User: The target is a bacterial DUF4298 domain-containing protein.

Target sequence: MKVLDKLKLLKEAYSDEVELDRVLGKLLDIVLSQYRLRLERYNEELQKFEARYGMKSDEFYRRFEAGELGDAMDFFEWAGLYELRLDILEKIHRLESAS

Starting binder: SLEEEMEVMVERANRVLEEASGLEIKDPDIALMILFTKVMVPVLQGKGEEEFGVEFSEEELEVLIPISDVINEIIEEEIERLKAEQ

Structure prediction before any mutation:
């Protein structure tokens, strides 16, 4: 892939591969930490909806997608948060799998 | 000087990020490079500890310059490819 090829050339051109790897690792750690902070905020907001309606978000989302719950404004907000959480989890998983 | 190189790279990164924001980036590898660039801007501005709780030494910042150069080039090539398709 073109991206990996250019990074490989950087590694081949750089005389201190250990330092290059260390700096890239620090950048990756920052990125993961930013994603995890965002995940934590999504979880906190989801827990507020779960407490309000006495239902876990996984069950809510299944029923919302199935059309079982009606069209309250809260439910659109709750579903949106759930989808944002799914998206950030996929991003975290992808980065952890690539390392 | 290192400070001048970091200022030039921040200006390049900000331009790249602005151009990318006007395009529909669907390649997940390019999206990751954009995210790395977003993180590198405050680090190159000396704000890494303030923003992320991570300090970069002067030696590490010197290594960051060629890393930033390569990553921005990758994004710039994708931007040009997408503009040619539009």
């Amino acid at each position: 892939m073109k991206v990996l090829d250019k990074l490989k050339l950087l590694k081949e051109a750089y005389s201190d591969e250990v330092e290059l790897d260390r700096v890239l690792g620090k950048l990756l750690d920052i990125v993961l930490s930013q994603y995890r902070l965002r995940l934590e905020r999504y979880n906190e907001e989801l827990q507020k909806f779960e407490a309000r309606y006495g239902m876990k978000s996984d069950e809510f989302y299944r029923r919302f997608e199935a059309g079982e719950l009606g069209d309250a404004m809260d439910f659109f907000e709750w579903a949106g948060l759930y989808e944002l959480r799914l998206d950030i989890l996929e991003k975290i998983h992808r980065l952890e799998s690539a390392s | 000087s290192l400070e001048e190189e970091m200022e030039v790279m921040v200006e390049r990164a900000n331009r790249v990020l602005e151009e990318a924001s006007g395009l529909e980036i669907k390649d997940p590898d390019i999206a990751l490079m954009i995210l790395f660039t977003k993180v590198m801007v405050p680090v190159l501005q000396g704000k890494g500890e303030e923003e992320f709780g991570v300090e970069f030494s002067e030696e590490e910042l010197e290594v960051l310059i060629p890393i930033s150069d390569v990553i921005n080039e990758i994004i710039e090539e994708e931007i040009e490819r997408l503009k040619a398709e539009q």

Model: All structures and binding changes here are computed predictions rather than experimental observations.

User: What do the binder mutations V43D in helix 2 and E60Y in helix 4 do?

Model: Predicted affinity is far lower than for the starting design. V43 only grazes target I30, while E60 forms a salt bridge with target K26, which tyrosine cannot make. The variant has no reliable pose, and the two effects cannot be separated.

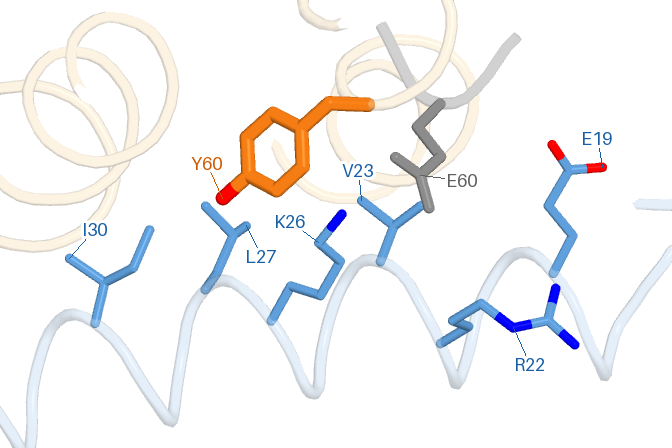
E60Y overlaid on the earlier pose, with the old side chain gray, the new one orange and target residues, including R22, V23 and K26, blue. Each close-up shows one of several predicted models, with close polar atoms joined by dashes; a bond that most other predictions lack is treated as absent in the text.

User: What about F52N in helix 3?

Model: It scores below the start. F52 lies against target I30 and Q34, whereas asparagine reaches only I30. The smaller, polar side chain probably covers this patch less well.

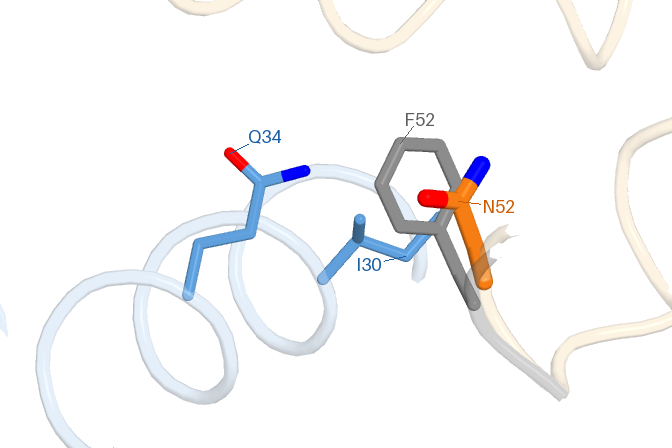
F52N beside target I30 and Q34.

User: And F36L in helix 2 with I74L in helix 4?

Model: The modelled interface improves, making this the best design so far. L36 keeps the contacts with target L27, L28 and V31, and L74 those with target V3 and K6. Elsewhere, binder F56 gains target L27, though binder D29 loses its salt bridge to target R94. The leucines may fit more comfortably, but neither can be credited alone.

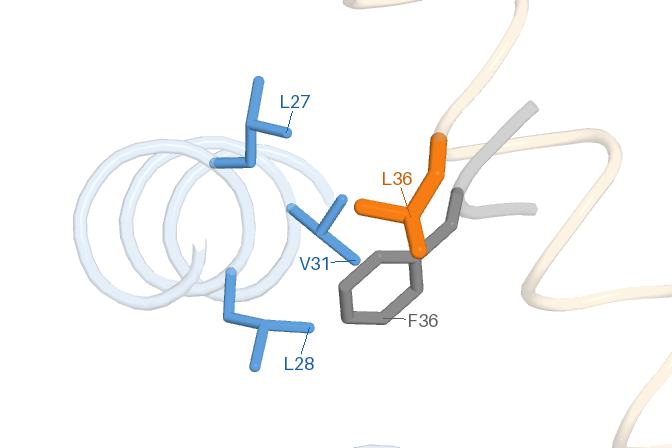
F36L with target L27, L28 and V31.

User: With both leucines carried forward, how does D29F in helix 2 fare?

Model: Computed binding goes down. In this design, D29 hydrogen-bonds to the backbone of target M1 and touches target V3. Phenylalanine cannot form that bond and finds no lasting contact to replace it.

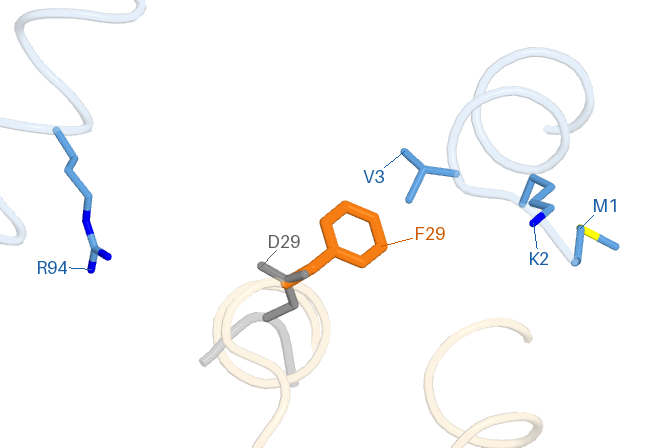
D29F near target M1, V3 and R94.

User: What happens with E60R and I71Y, both in helix 4?

Model: The calculation strongly disfavors the pair. E60 now forms salt bridges with target R22 and K26, so arginine would plausibly be repelled. I71 only brushes target L7, and without a dependable pose the tyrosine's role is unknown.

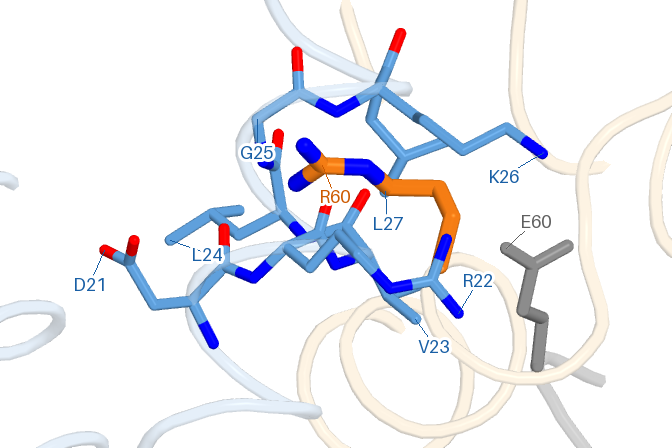
E60R overlaid on the earlier pose, near target R22, V23 and K26.

User: How about L36K in helix 2 together with E60D?

Model: This variant scores far below the best design so far and cannot be placed with confidence. Lysine would bring a charge into the nonpolar patch of target L27, L28 and V31. Aspartate keeps the charge of E60 but may be too short for its salt bridges. Either could be responsible.

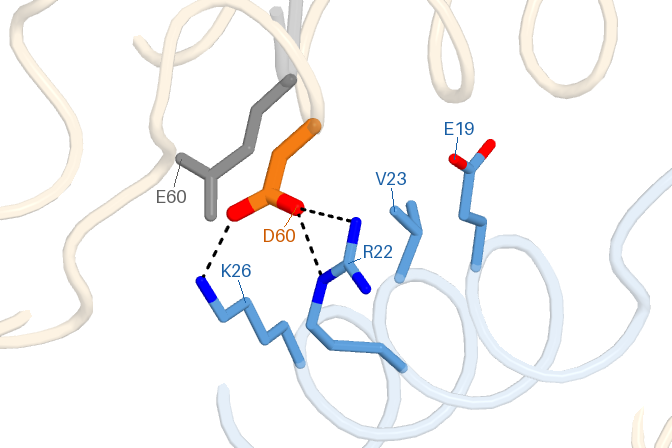
E60D with target E19, R22, V23 and K26.

User: What do D29E and M40W in helix 2 give?

Model: Predicted affinity is much lower, and the binder's position becomes uncertain. M40 rests on target L27, where tryptophan may be too bulky. Lengthening D29 could also disturb its hydrogen bond to target M1.

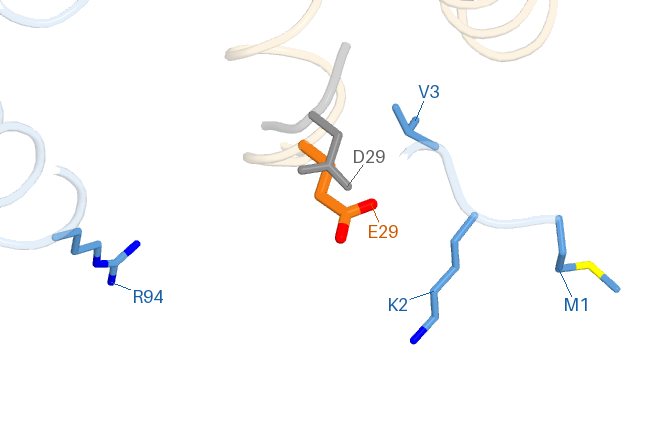
D29E near target M1, V3 and R94.

User: And P28T with I30W, in the same helix?

Model: The modelled interface deteriorates. P28 sits against target R94, while threonine meets target K91 instead. I30 skims target V3, and tryptophan holds no steady contact, so its extra bulk seems to add no useful packing.

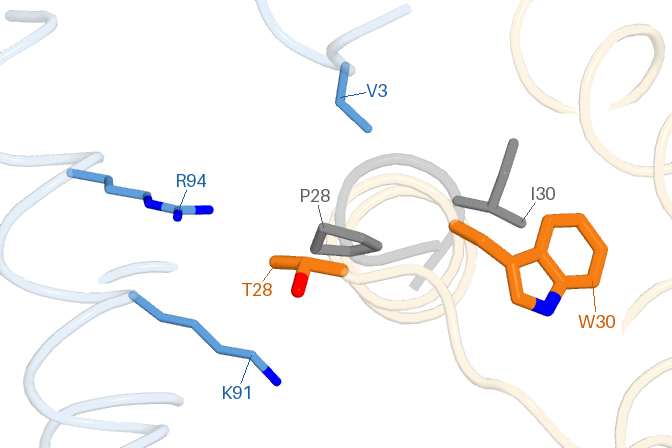
P28T and I30W with target V3, K91 and R94.

User: What comes of V63A and L64I in helix 4?

Model: Computed binding goes up, and both mutations are carried forward. Position 63 trades target L20 for Y14 while keeping V23, and position 64 adds target V23 to its contact with L27. Shrinking one side chain and reshaping its neighbor may let the helices nest better.

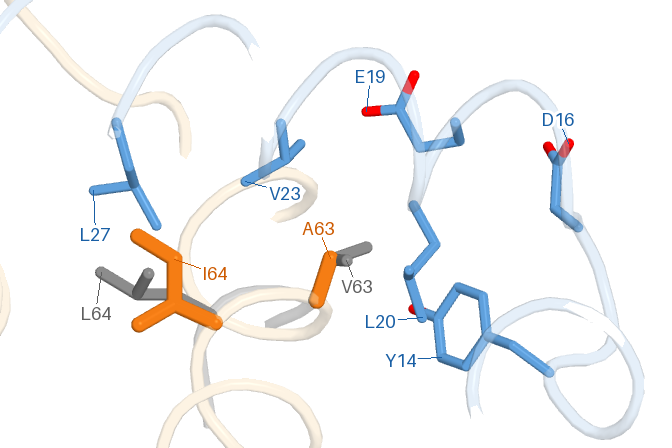
V63A and L64I with target Y14, L20, V23 and L27.

User: What does E60L do by itself?

Model: Predicted affinity is far lower, and no trustworthy pose emerges. Leucine could supply nonpolar contact with target V23, but not the salt bridges to target R22 and K26. This single mutation suggests that the charge pairing matters greatly.

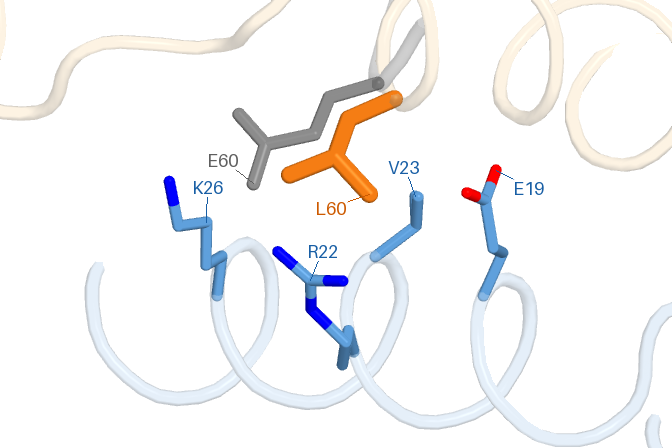
E60L beside target R22, V23 and K26.

User: How about D29V with F56E, in the loop before helix 4?

Model: They are heavily disfavored by the calculation, which settles on no convincing arrangement. D29 touches only target V3 here, while F56 covers target K26, L27 and I30. Putting a charge on that largely nonpolar surface is a plausible cost, though valine may contribute.

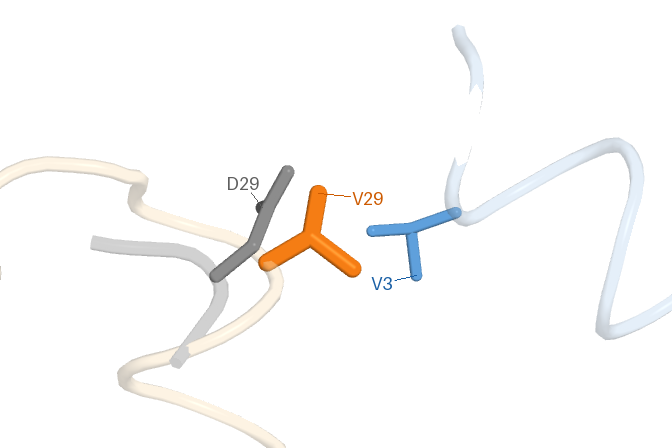
D29V beside target V3.

User: And F52L in helix 3 with E59H in helix 4?

Model: The variant scores about level with the best design so far and is not kept. Leucine retains target I30 but loses Q34. Histidine touches target E19 and removes a negative charge close to target D16 and E19. The effects may cancel, or both may be small.

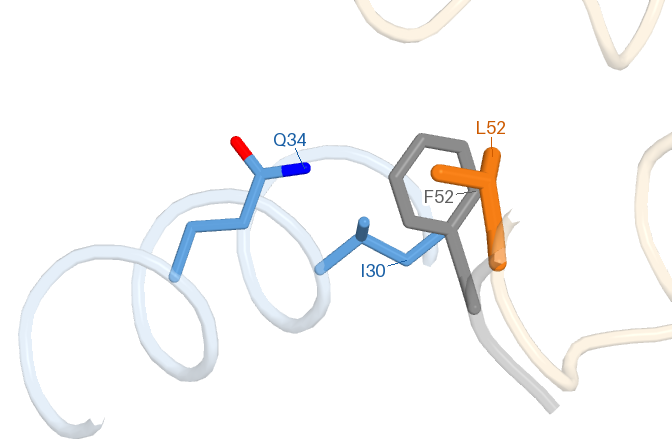
F52L with target I30 and Q34.

User: What about E60I and P66Q in helix 4?

Model: Computed binding goes down sharply. Isoleucine cannot make the salt bridges of E60, and glutamine replaces a proline that rests on target Y14. The pose is too uncertain to show what either new residue touches.

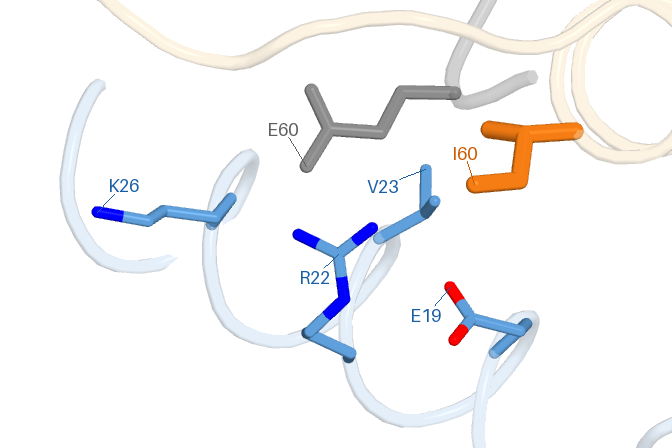
E60I near target R22, V23 and K26.

User: How does L32P in helix 2 fare?

Model: It scores below the best design so far. L32 spans target L28 and L95, whereas proline keeps only L95. Lacking a backbone amide hydrogen, proline may also unsettle the helix.

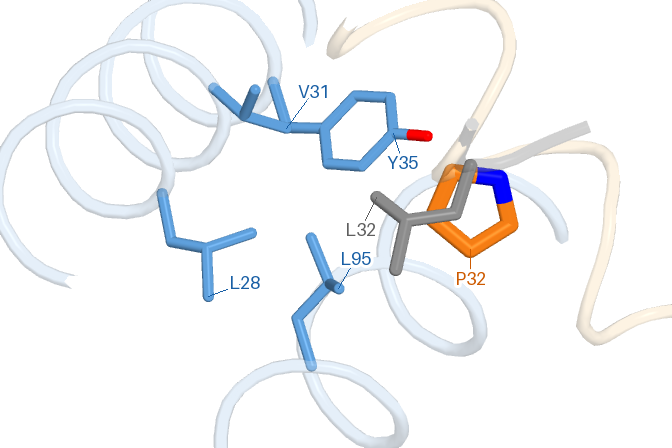
L32P with target L28, V31, Y35 and L95.

User: What do A63I and V70S in helix 4 do?

Model: Predicted affinity is essentially unchanged, so neither is retained. Isoleucine adds target E19 and L20 to the contacts of alanine, while serine keeps target L10 but loses K6. Extra packing at one site might offset less at the other.

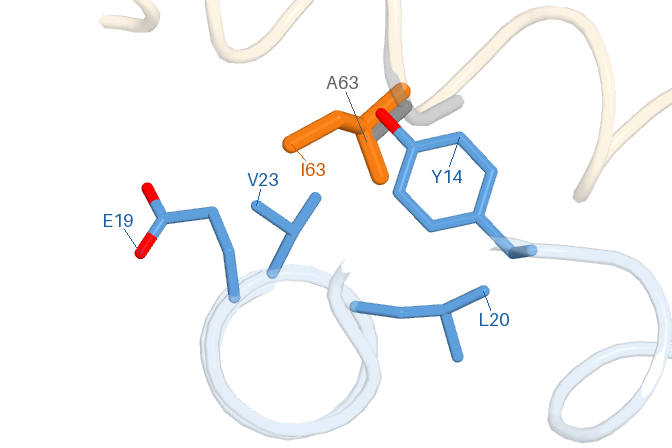
A63I among target Y14, E19, L20 and V23.

User: And D29L with P66A?

Model: The modelled interface deteriorates. Leucine touches target V3 just as D29 does, but alanine gives up the proline's contact with target Y14 and scarcely reaches target L10. Binder P28, L32 and V54 also lose contacts, so the cost may be spread out.

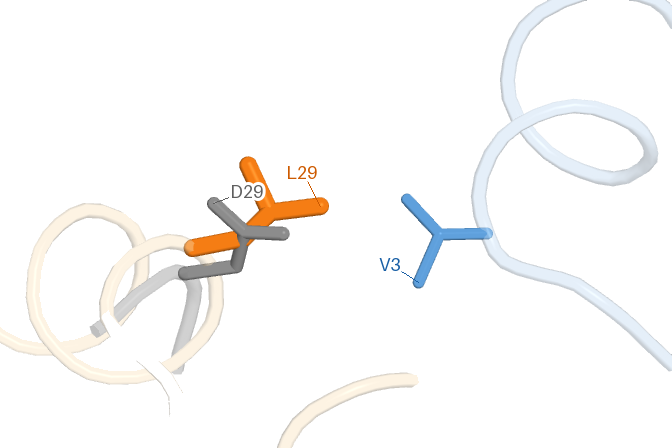
D29L next to target V3.

User: What happens with L35D in helix 2?

Model: Predicted affinity is far higher, and this becomes the best design so far. Leucine lies against target V31 and Y35. Aspartate gives up V31 but stays against Y35, hydrogen-bonds to it and forms a salt bridge with target K91. Binder V39 meanwhile picks up target V31. The gain probably comes from engaging polar groups that leucine cannot pair with.

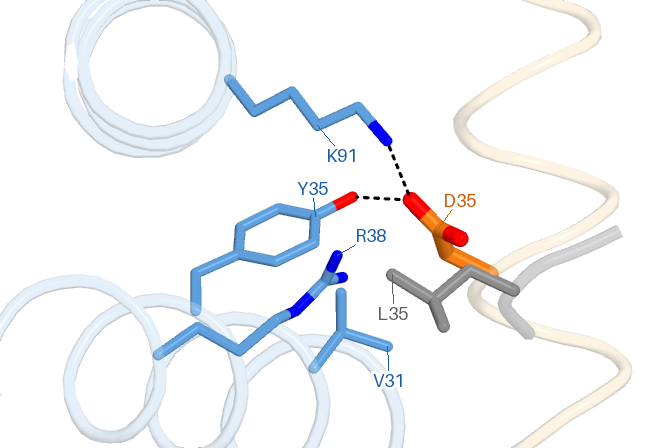
L35D with target V31, Y35, R38 and K91.

User: With D35 in place, what does E59D in helix 4 do?

Model: Computed binding holds about steady, and E59 stays. The shorter aspartate draws back from the like charges of target D16 and E19, and binder D29 regains its salt bridge with target R94. Both changes look helpful, so the contacts do not explain the flat result.

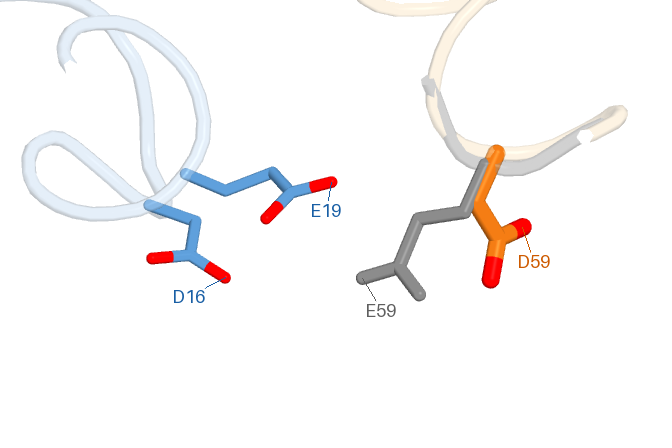
E59D near target D16 and E19.

User: How about D35N with E60H?

Model: The pair scores far below the best design so far. Asparagine keeps the hydrogen bond to target Y35 but loses the salt bridge to target K91. Histidine hydrogen-bonds to target E19 and K26, replacing the salt bridges to R22 and K26. Hydrogen bonds appear to be a poor substitute for these charge pairs, though each mutation's share is unknown.

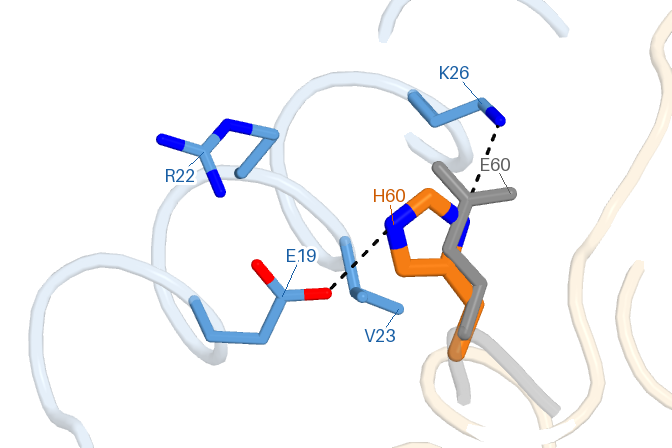
E60H with target E19, R22, V23 and K26.

User: Which design comes out best overall?

Model: The one carrying L35D, F36L, V63A, L64I and I74L. Its predicted affinity is far higher than that of the start, and its interface is modelled with confidence.

Final binder: SLEEEMEVMVERANRVLEEASGLEIKDPDIALMIDLTKVMVPVLQGKGEEEFGVEFSEEELEAIIPISDVINELIEEEIERLKAEQ

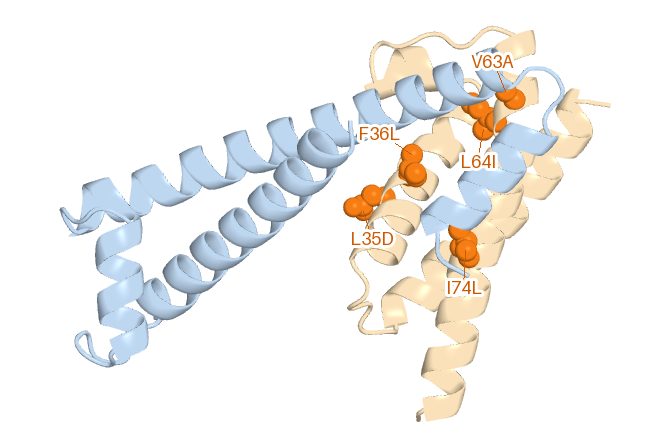
The final complex, with the target pale blue, the binder pale orange and side chains that differ from the start as orange spheres.

User: What does this target want from a binder?

Model: The predictions favor a nonpolar core flanked by acidic side chains. Binder L32, L36, V39 and M40 cover target L27, L28, I30 and V31, with binder F52 and F56 closing around I30. On helix 4, A63, I64, P66 and I67 fit the surface around target Y14 and V23, while binder V70 and L74 meet target V3, K6 and L10.

Among the acids, the clearest preferences are for binder D35, facing target Y35 and K91, and binder E60, facing target R22 and K26. Binder E73 and E77 also pair with target K6, though no variant tests them, and binder position 59 appears tolerant.

The calculation disfavors leucine at binder position 60, proline at 32, asparagine at 52 and phenylalanine at 29. Charges at 36 or 56, tryptophan at 40 and replacing P66 also look best avoided, although that evidence comes only from paired mutations.